# Designing a nanobody against PilZ

The target is the type IV fimbriae assembly protein PilZ from Acidithiobacillaceae: MELQAEAGGAAKALSVVLRDATAVQRYYMPNIKGGGVLVETLNLLPIGTEVLLMITLPDGQPRAPVMGKVVWVTPPDNREGRPPAIGVQFVNDRSGVLIRIQNALSGLPRNDGEVLSF

The starting binder is a nanobody (VHH): QWQLVESGGGLVQAGGSLRLSCTASGFTFRIDSMGWYRQTAGNEREWVALIFSDGSIAYADSVKGRFTISRDNAKNTVYLQMNSLKPEDTAVYYCTAVTELEDGNDLIAYWGQGTPVTVSS

Folding the sequences together gives this model.
Amino acid sequence: MELQAEAGGAAKALSVVLRDATAVQRYYMPNIKGGGVLVETLNLLPIGTEVLLMITLPDGQPRAPVMGKVVWVTPPDNREGRPPAIGVQFVNDRSGVLIRIQNALSGLPRNDGEVLSF
Amino acid sequence: QWQLVESGGGLVQAGGSLRLSCTASGFTFRIDSMGWYRQTAGNEREWVALIFSDGSIAYADSVKGRFTISRDNAKNTVYLQMNSLKPEDTAVYYCTAVTELEDGNDLIAYWGQGTPVTVSS
């Protein structure tokens, strides 16, 4: 006889590995209130889905857990040939992920890149 | 069937301490991390502390220096020692376990029933 957890549950979580400052610049979404990250995945979660992000940043500190909400999904026709992806907004960034992202970007020359636009 | 069994919540005066524990069982996939998140009266959920399989630990800024997470791998149990408690720590605390699916970046986060913590002023 096995009891189920009555108040418990499960939800999707995503591991996001940003190996260097160029990866941070490529996938960071600055136009989202509170910041966000673009996640390349074939599992296109619906807009509004809550997800836990486990973000690895190139600053040598532990992975940054942050709650997120899906706010963008690659269009179905994908005419630009871009990899399928979802955009995830940070929610209540109590771990300071946004500050760590901004610190990782401060080492890049201004001319090397623009933040990805969605 | 998976289980997360939590204990240690209760009522405490500000400045006091509580120790939460949580034992995981019945998971078929490898546990990548265990820890705690909490939900306040405003219904906002926030992570509190996580301990990863490689032993690294992440704390929310609001609890650093006051809370300590630890793990007993032999018992598959995680503990949260909460010291110098403040009224803003009042919340339902949920044990969480994050497992890897067979491959890739896809993970599943599980949480238990929650244990209420009330910190009176």
């Amino acid at each position: 006889m096995e009891l189920q957890a009555e108040a418990g549950g499960a939800a999707k979580a995503l591991s996001v590995v940003l190996r260097d400052a160029t990866a941070v610049q490529r996938y960071y979404m600055p136009n989202i209130k509170g910041g966000g990250v673009l996640v390349e995945t074939l599992n296109l979660l619906p807009i509004g889905t809550e997800v836990l992000l486990m973000i690895t940043l190139p600053d040598g500190q532990p992975r940054a857990p942050v709650m997120g909400k899906v706010v963008w999904v690659t269009p179905p026709d994908n005419r630009e040939g871009r990899p399928p992806a979802i955009g995830v907004q940070f929610v209540n960034d109590r771990s300071g992920v946004l500050i760590r992202i901004q610190n990782a970007l401060s080492g890049l020359p201004r001319n090397d890149g623009e933040v990805l636009s969605f | 069937q998976w289980q997360l069994v939590e204990s240690g919540g209760g009522l405490v005066q500000a400045g006091g301490s509580l120790r939460l524990s949580c034992t995981a069982s019945g998971f078929t996939f490898r546990i990548d991390s265990m820890g705690w998140y909490r939900q306040t009266a405003g219904n906002e959920r926030e992570w509190v502390a996580l301990i990863f399989s490689d032993g690294s630990i992440a704390y929310a800024d609001s609890v650093k220096g006051r809370f300590t997470i630890s793990r007993d791998n032999a018992k598959n149990t995680v503990y949260l020692q909460m010291n110098s408690l403040k009224p803003e720590d009042t919340a339902v605390y949920y044990c969480t376990a994050v497992t890897e699916l067979e491959d890739g970046n896809d993970l599943i986060a599980y949480w238990g029933q929650g244990t209420p913590v009330t910190v009176s002023s």

The site has two main parts. The binder's CDR3 loop and the following Trp111 pair, backbone to backbone, with a target strand running from Gly9 to Ser15. CDR2 and nearby framework residues cover a nonpolar patch around target Met54 and Pro65, bordered by target Arg63 and Arg94.

Every structure and every effect on binding described here comes from computation, not experiment. Each trial modifies the running best, initially the starting design. Numbering is sequential along each chain and follows no antibody scheme. Residues belong to the binder unless marked as the target's.

## CDR3 along the target strand

Trial 1. What does Ala109Leu do in CDR3?

Result: The design is predicted to bind more tightly and becomes the running best. Alanine offers only a backbone hydrogen bond to target Ala11. Leucine keeps it and also reaches target Leu52, so the longer side chain probably helps by covering nonpolar surface. Elsewhere, Tyr37 gains contact with target Met67, while Ala58 eases away from target Pro65.

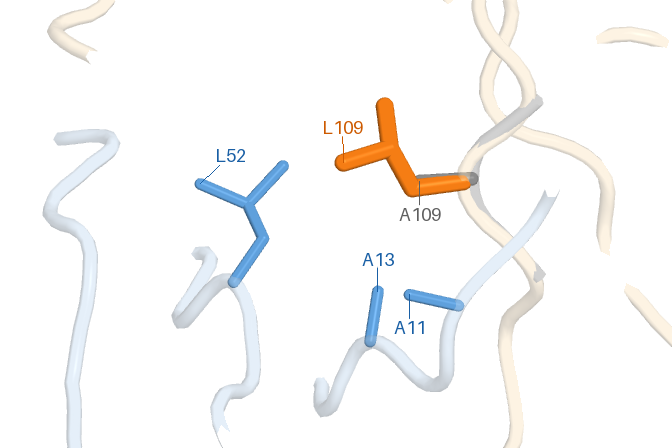
Ala109Leu, with the old side chain in gray, the new one in orange, and target Ala11, Ala13 and Leu52 in blue. Throughout, dashed lines are the polar contacts of just the one model drawn; a bond that most other predictions lack is treated as absent in the text.

Trial 2. What happens when Asp106Glu lengthens an acidic side chain?

Result: Predicted binding is about the same, and the running best stays. Either residue only grazes the target near its Ala13 and Asn43, so the extra reach seems to find little to hold.

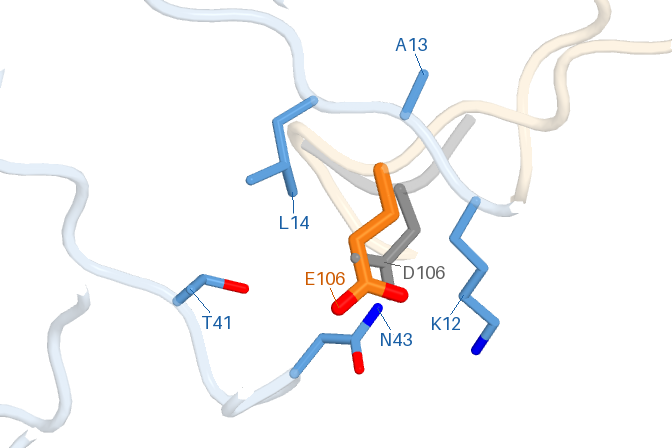
Asp106Glu beside target Ala13, Thr41 and Asn43.

Trial 3. How does Asp32Thr in CDR1 fare together with Leu109Phe?

Result: The pair is expected to hurt and is dropped. Asp32 forms a salt bridge with target Arg63, whereas neutral threonine has no lasting contact. Phenylalanine preserves leucine's contacts with target Ala11 and Leu52. The missing charge pair is a plausible cause, although framework contacts also shift and the larger ring may contribute.

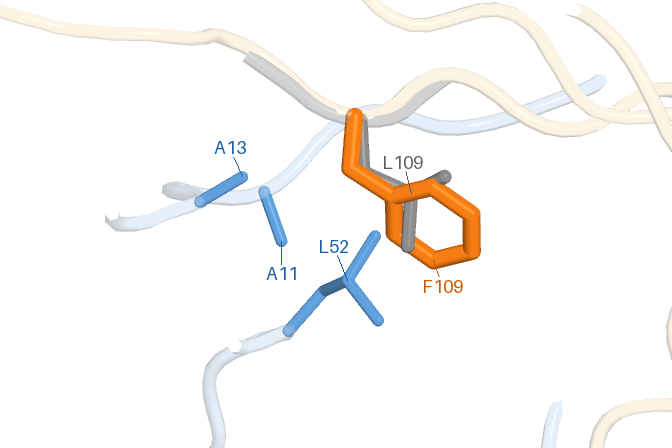
Leu109Phe beside target Ala11, Ala13 and Leu52.

Trial 4. What about Asp32Trp, Leu107Val and Leu109Phe?

Result: There is a large predicted loss, and nothing is kept. Tryptophan also gives up the salt bridge to target Arg63. Leu107 lies against target Ala13, Ser15 and Met54, but the shorter valine reaches only the first, and Asn105 loses its backbone bond to target Ser15. A loosened strand pairing may therefore add to the cost of removing the charge.

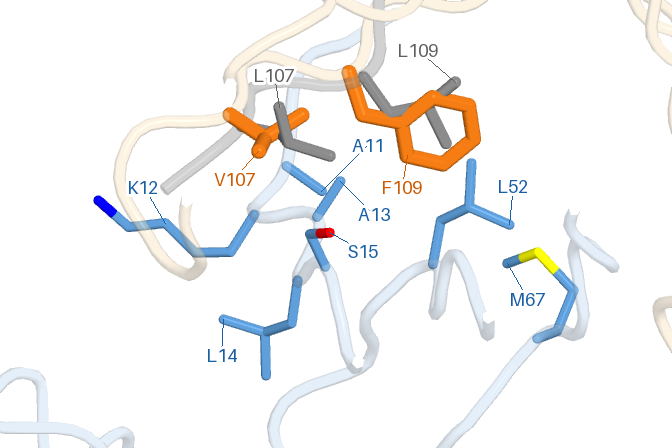
Leu109Phe and Leu107Val with target Ala11 through Ser15, Leu52 and Met67.

Trial 5. How do the bulkier side chains of Val98Ile and Ile108Phe affect binding?

Result: The design is less likely to bind, by the model, and is set aside. Both original residues sit at the fringe of the interface. Ile98 now meets target Leu52 and Met54, and Phe108 rests on target Lys12, while Tyr37 leaves target Met67. These mostly added contacts do not explain the loss.

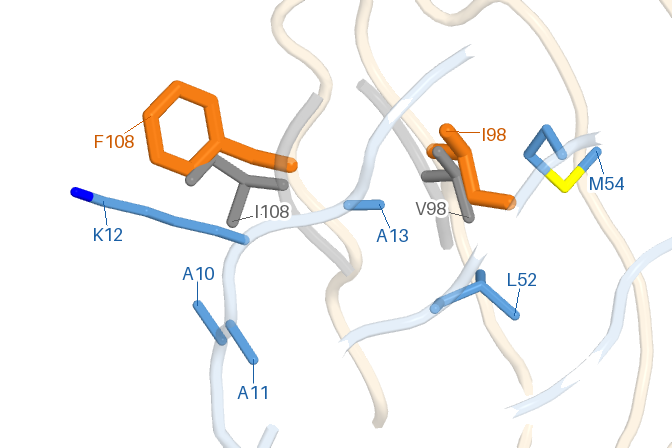
Ile108Phe and Val98Ile near target Lys12, Leu52 and Met54.

## The loops around target Met54, Arg63 and the strand

Trial 6. What follows from Phe52Thr in CDR2, combined with Asn105Glu and Leu107Ile?

Result: Binding is predicted to be far weaker, so the running best stands. In it, Phe52 covers target Met54 and Arg63, while Asn105 and Leu107 hold the target strand. The variant cannot be placed reliably on the target, so its contacts are unknown and no single substitution can be blamed.

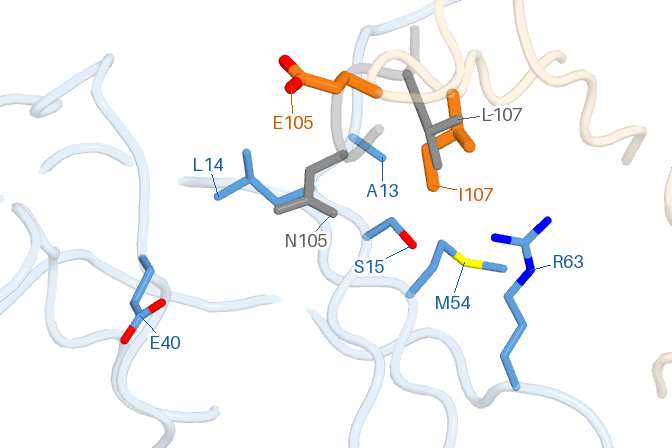
Leu107Ile and Asn105Glu with target Ala13, Ser15, Glu40 and Met54.

Trial 7. What is the effect of Asp32Ile, Asp106Tyr and Leu107Ile?

Result: The set brings a large predicted loss and is discarded. Again, no dependable bound arrangement emerges. Isoleucine cannot replace the salt bridge from Asp32 to target Arg63. As in trials 4 and 6, position 107 receives a side chain branched next to the backbone, which may fit poorly, though it is never tested alone.

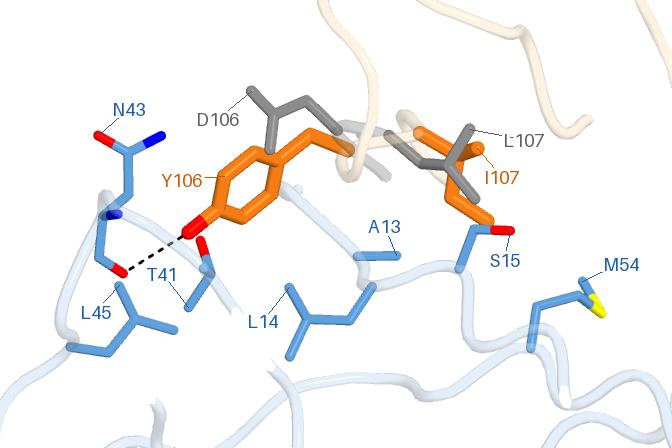
Leu107Ile and Asp106Tyr with target Ala13, Ser15, Asn43 and Met54.

Trial 8. What does Phe52Pro do by itself?

Result: It is predicted to bind more weakly, and phenylalanine stays. The aromatic ring lies across target Met54 and Arg63, whereas proline only brushes the arginine. Ser33 gains a hydrogen bond to that arginine, but Glu44 and Trp47 lose theirs to target Asn92 and Pro65. Lost coverage is a likely cause, and proline may also strain the loop.

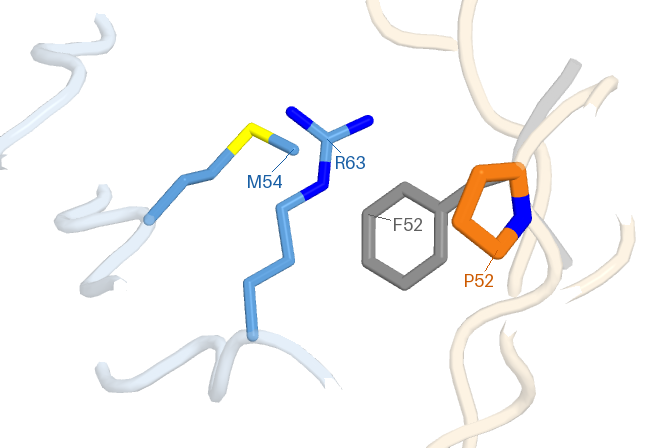
Phe52Pro beside target Met54 and Arg63.

Trial 9. How does CDR3 respond to Val98Ile with Tyr110Pro?

Result: This design is far less likely to bind, by the model, and is not carried forward. Its position on the target is too uncertain to read contacts. Tyr110 normally rests on target Ala10, between residues that hydrogen-bond to the strand. Proline removes the aromatic ring and restricts the backbone, which could disrupt that pairing.

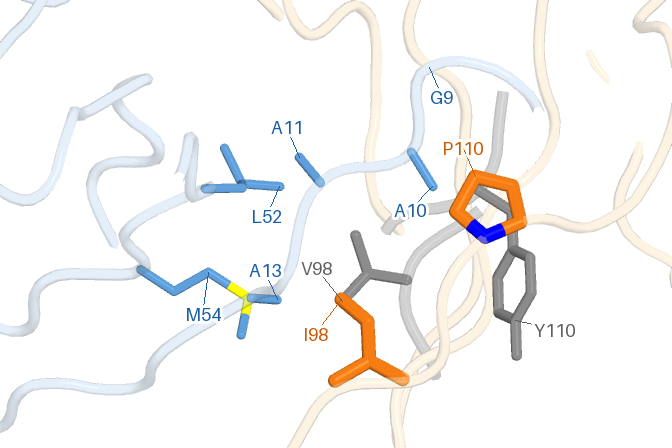
Tyr110Pro and Val98Ile with target Gly9, Ala10, Ala11 and Leu52.

Trial 10. What comes of Glu100Asp, Ile108Glu and Leu109Ala?

Result: The outcome is a predicted loss, leaving the running best unchanged. Neither residue at 100 engages the target steadily. Glu108 gains a salt bridge to target Lys12, but alanine at 109 no longer reaches target Leu52. This undoes trial 1, and the new charge pair apparently cannot make up for it.

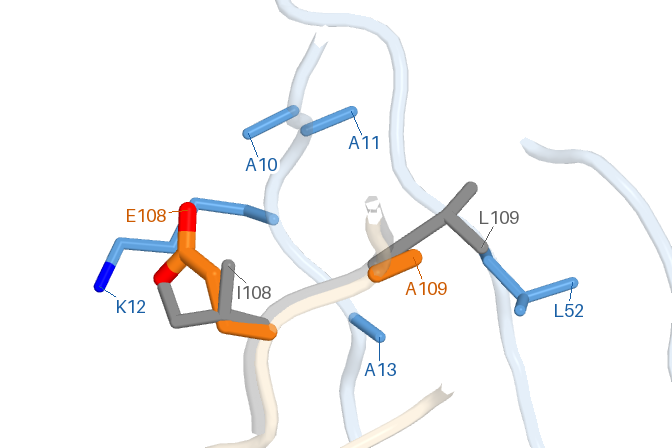
Leu109Ala and Ile108Glu near target Ala11, Lys12 and Leu52.

Trial 11. Where do Phe52Tyr and Asn105Gly leave the design?

Result: Predicted binding is essentially level, and neither is adopted. Tyrosine keeps the ring contacts and adds a hydrogen bond to the backbone of target Arg63, while glycine loses the backbone bond to target Ser15. The effects may cancel, or both may be small.

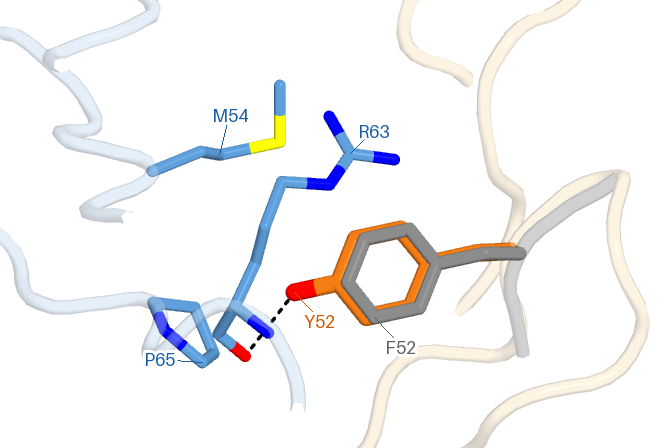
Phe52Tyr beside target Met54, Arg63 and Pro65.

## CDR3 side chains and the edge of CDR2

Trial 12. What do Gly104Glu, Asn105Phe and Leu109Ile do together?

Result: The model shows no clear change, so the running best remains. Position 104 still only skims target Ser15. Phe105 retains the backbone bond to that serine and also leans against it. Ile109 keeps leucine's contacts and fits closer to target Ala11. Preserving the strand pairing and the contact with target Leu52 may explain the tolerance.

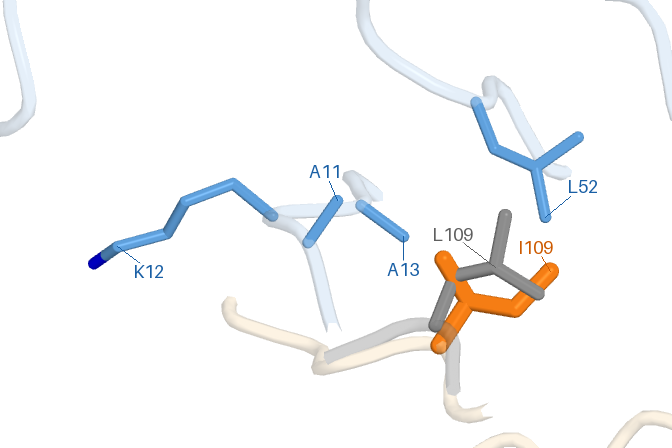
Leu109Ile beside target Ala11, Lys12, Ala13 and Leu52.

Trial 13. How does Ala58Asn in CDR2 fare with Leu107Met and Ile108Met?

Result: There is a large predicted gain, and all three enter the running best. Where alanine makes scant contact, Asn58 hydrogen-bonds to the backbone of target Arg63. Met107 keeps its hold on the strand and exchanges target Met54 for target Leu14. Met108 settles against target Ala11 and Lys12, which isoleucine only grazes.

Flexible, unbranched methionines may follow the strand's surface well, but no substitution can be credited alone. The gain comes despite lost hydrogen bonds from Glu44 and Trp47.

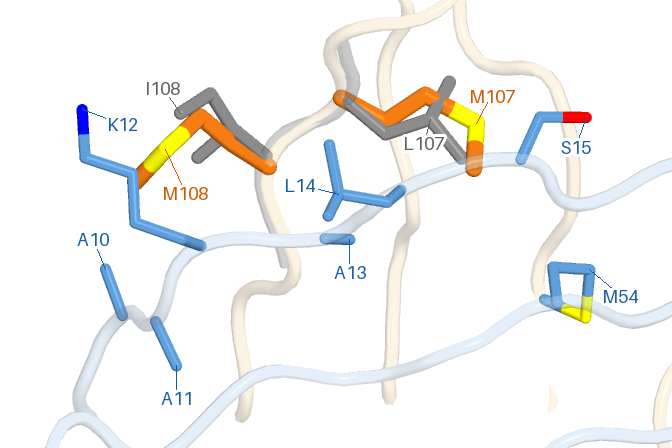
Leu107Met and Ile108Met with target Ala10 through Ser15 and Met54.

Trial 14. What happens with Glu102Gly and Asp106Glu?

Result: The pair is expected to help and joins the running best. Glu106 now rests against target Asn43, which aspartate hardly reaches, and Glu44 gains contact with target Asn92. Position 102 has no stable contact before or after. Since Asp106Glu alone is neutral in trial 2, the benefit may depend on its new neighbours or on glycine relaxing the loop.

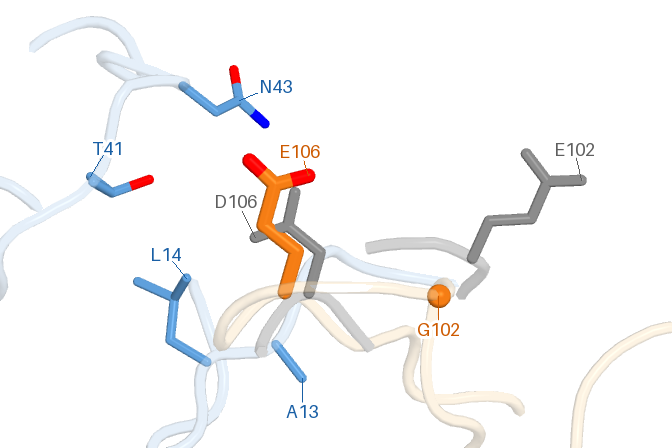
Asp106Glu and Glu102Gly with target Leu14, Thr41 and Asn43.

Trial 15. What is the effect of Asn58Thr with Met107Leu?

Result: The design is predicted to bind much more weakly, and both substitutions are dropped. Threonine touches target Pro62 but lacks asparagine's hydrogen bond to the backbone of target Arg63. Leucine contacts the same strand residues as methionine. This points to the Asn58 bond as important, although a subtler difference in fit at 107 remains possible.

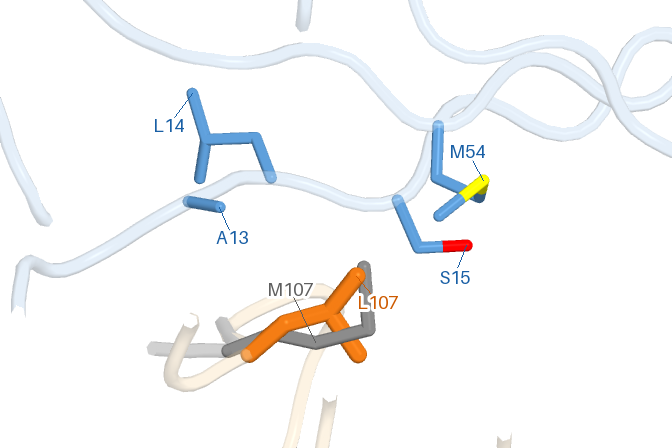
Met107Leu beside target Ala13, Leu14, Ser15 and Met54.

Trial 16. What follows from Asn105Ser and Leu109Ile?

Result: The predicted loss is large, and the running best is retained. In it, Asn105 lies against target Ser15 and hydrogen-bonds to the backbones of target Ser15 and Glu40. Serine keeps none of this, and Glu106 loses target Asn43. Ile109 behaves as in trial 12, so position 105 is the likelier cause. Asparagine does more here than in trials 11 and 12, which may be why replacing it is tolerated there.

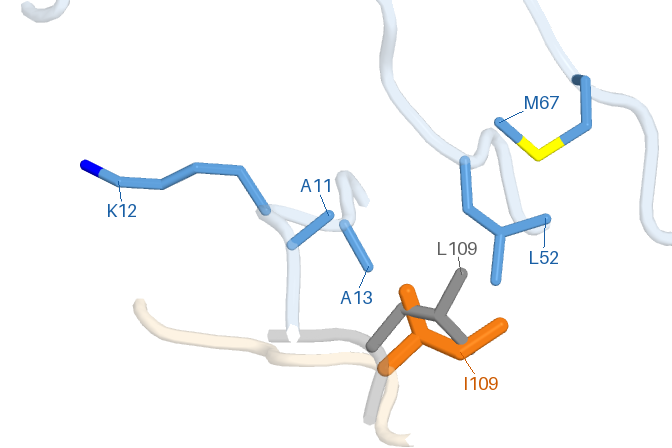
Leu109Ile near target Ala11, Leu52 and Met67.

## The whole interface

The overall best is the design from trial 14: QWQLVESGGGLVQAGGSLRLSCTASGFTFRIDSMGWYRQTAGNEREWVALIFSDGSINYADSVKGRFTISRDNAKNTVYLQMNSLKPEDTAVYYCTAVTELGDGNEMMLYWGQGTPVTVSS

It carries Ala58Asn, Glu102Gly, Asp106Glu, Leu107Met, Ile108Met and Ala109Leu, and is predicted to bind far more tightly than the starting design.

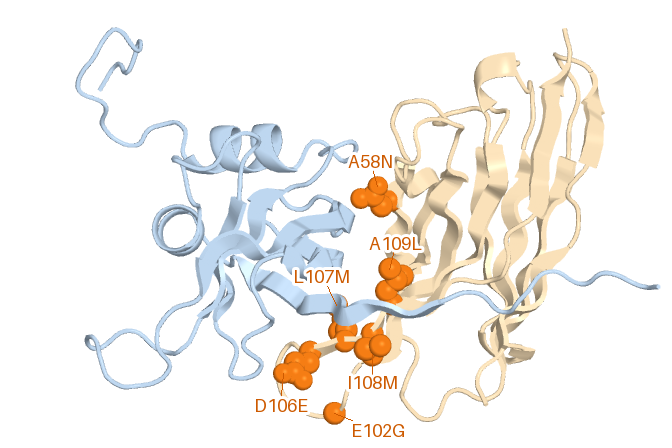
The final complex, with the target in pale blue, the binder in pale orange and the side chains that differ from the start as orange spheres.

Along the target strand, the predictions favor backbone pairing through binder positions 105, 107, 109 and 111, supported by side chains that lie against the target. Leucine at 109, reaching target Leu52, is the only substitution with a predicted gain on its own. Methionines at 107 and 108, and Glu106 with Gly102, are favored within their combinations, and in that setting asparagine appears to suit 105.

Around target Arg63, the predictions favor an acid at 32, an aromatic ring at 52 and a hydrogen-bonding asparagine at 58. Trp47 and Leu50 cover the nonpolar patch and Glu46 pairs with target Arg94, though no trial varies them.

The predictions argue against proline at 52 and alanine at 109. With less certainty, because these changes come in groups, they also disfavor removing the charge at 32, threonine at 52 or 58, serine at 105, valine or isoleucine at 107, isoleucine at 98 and proline at 110. Extra bulk or a new salt bridge is not enough in itself: the favored designs add contacts while preserving both the strand pairing and the hold on target Arg63.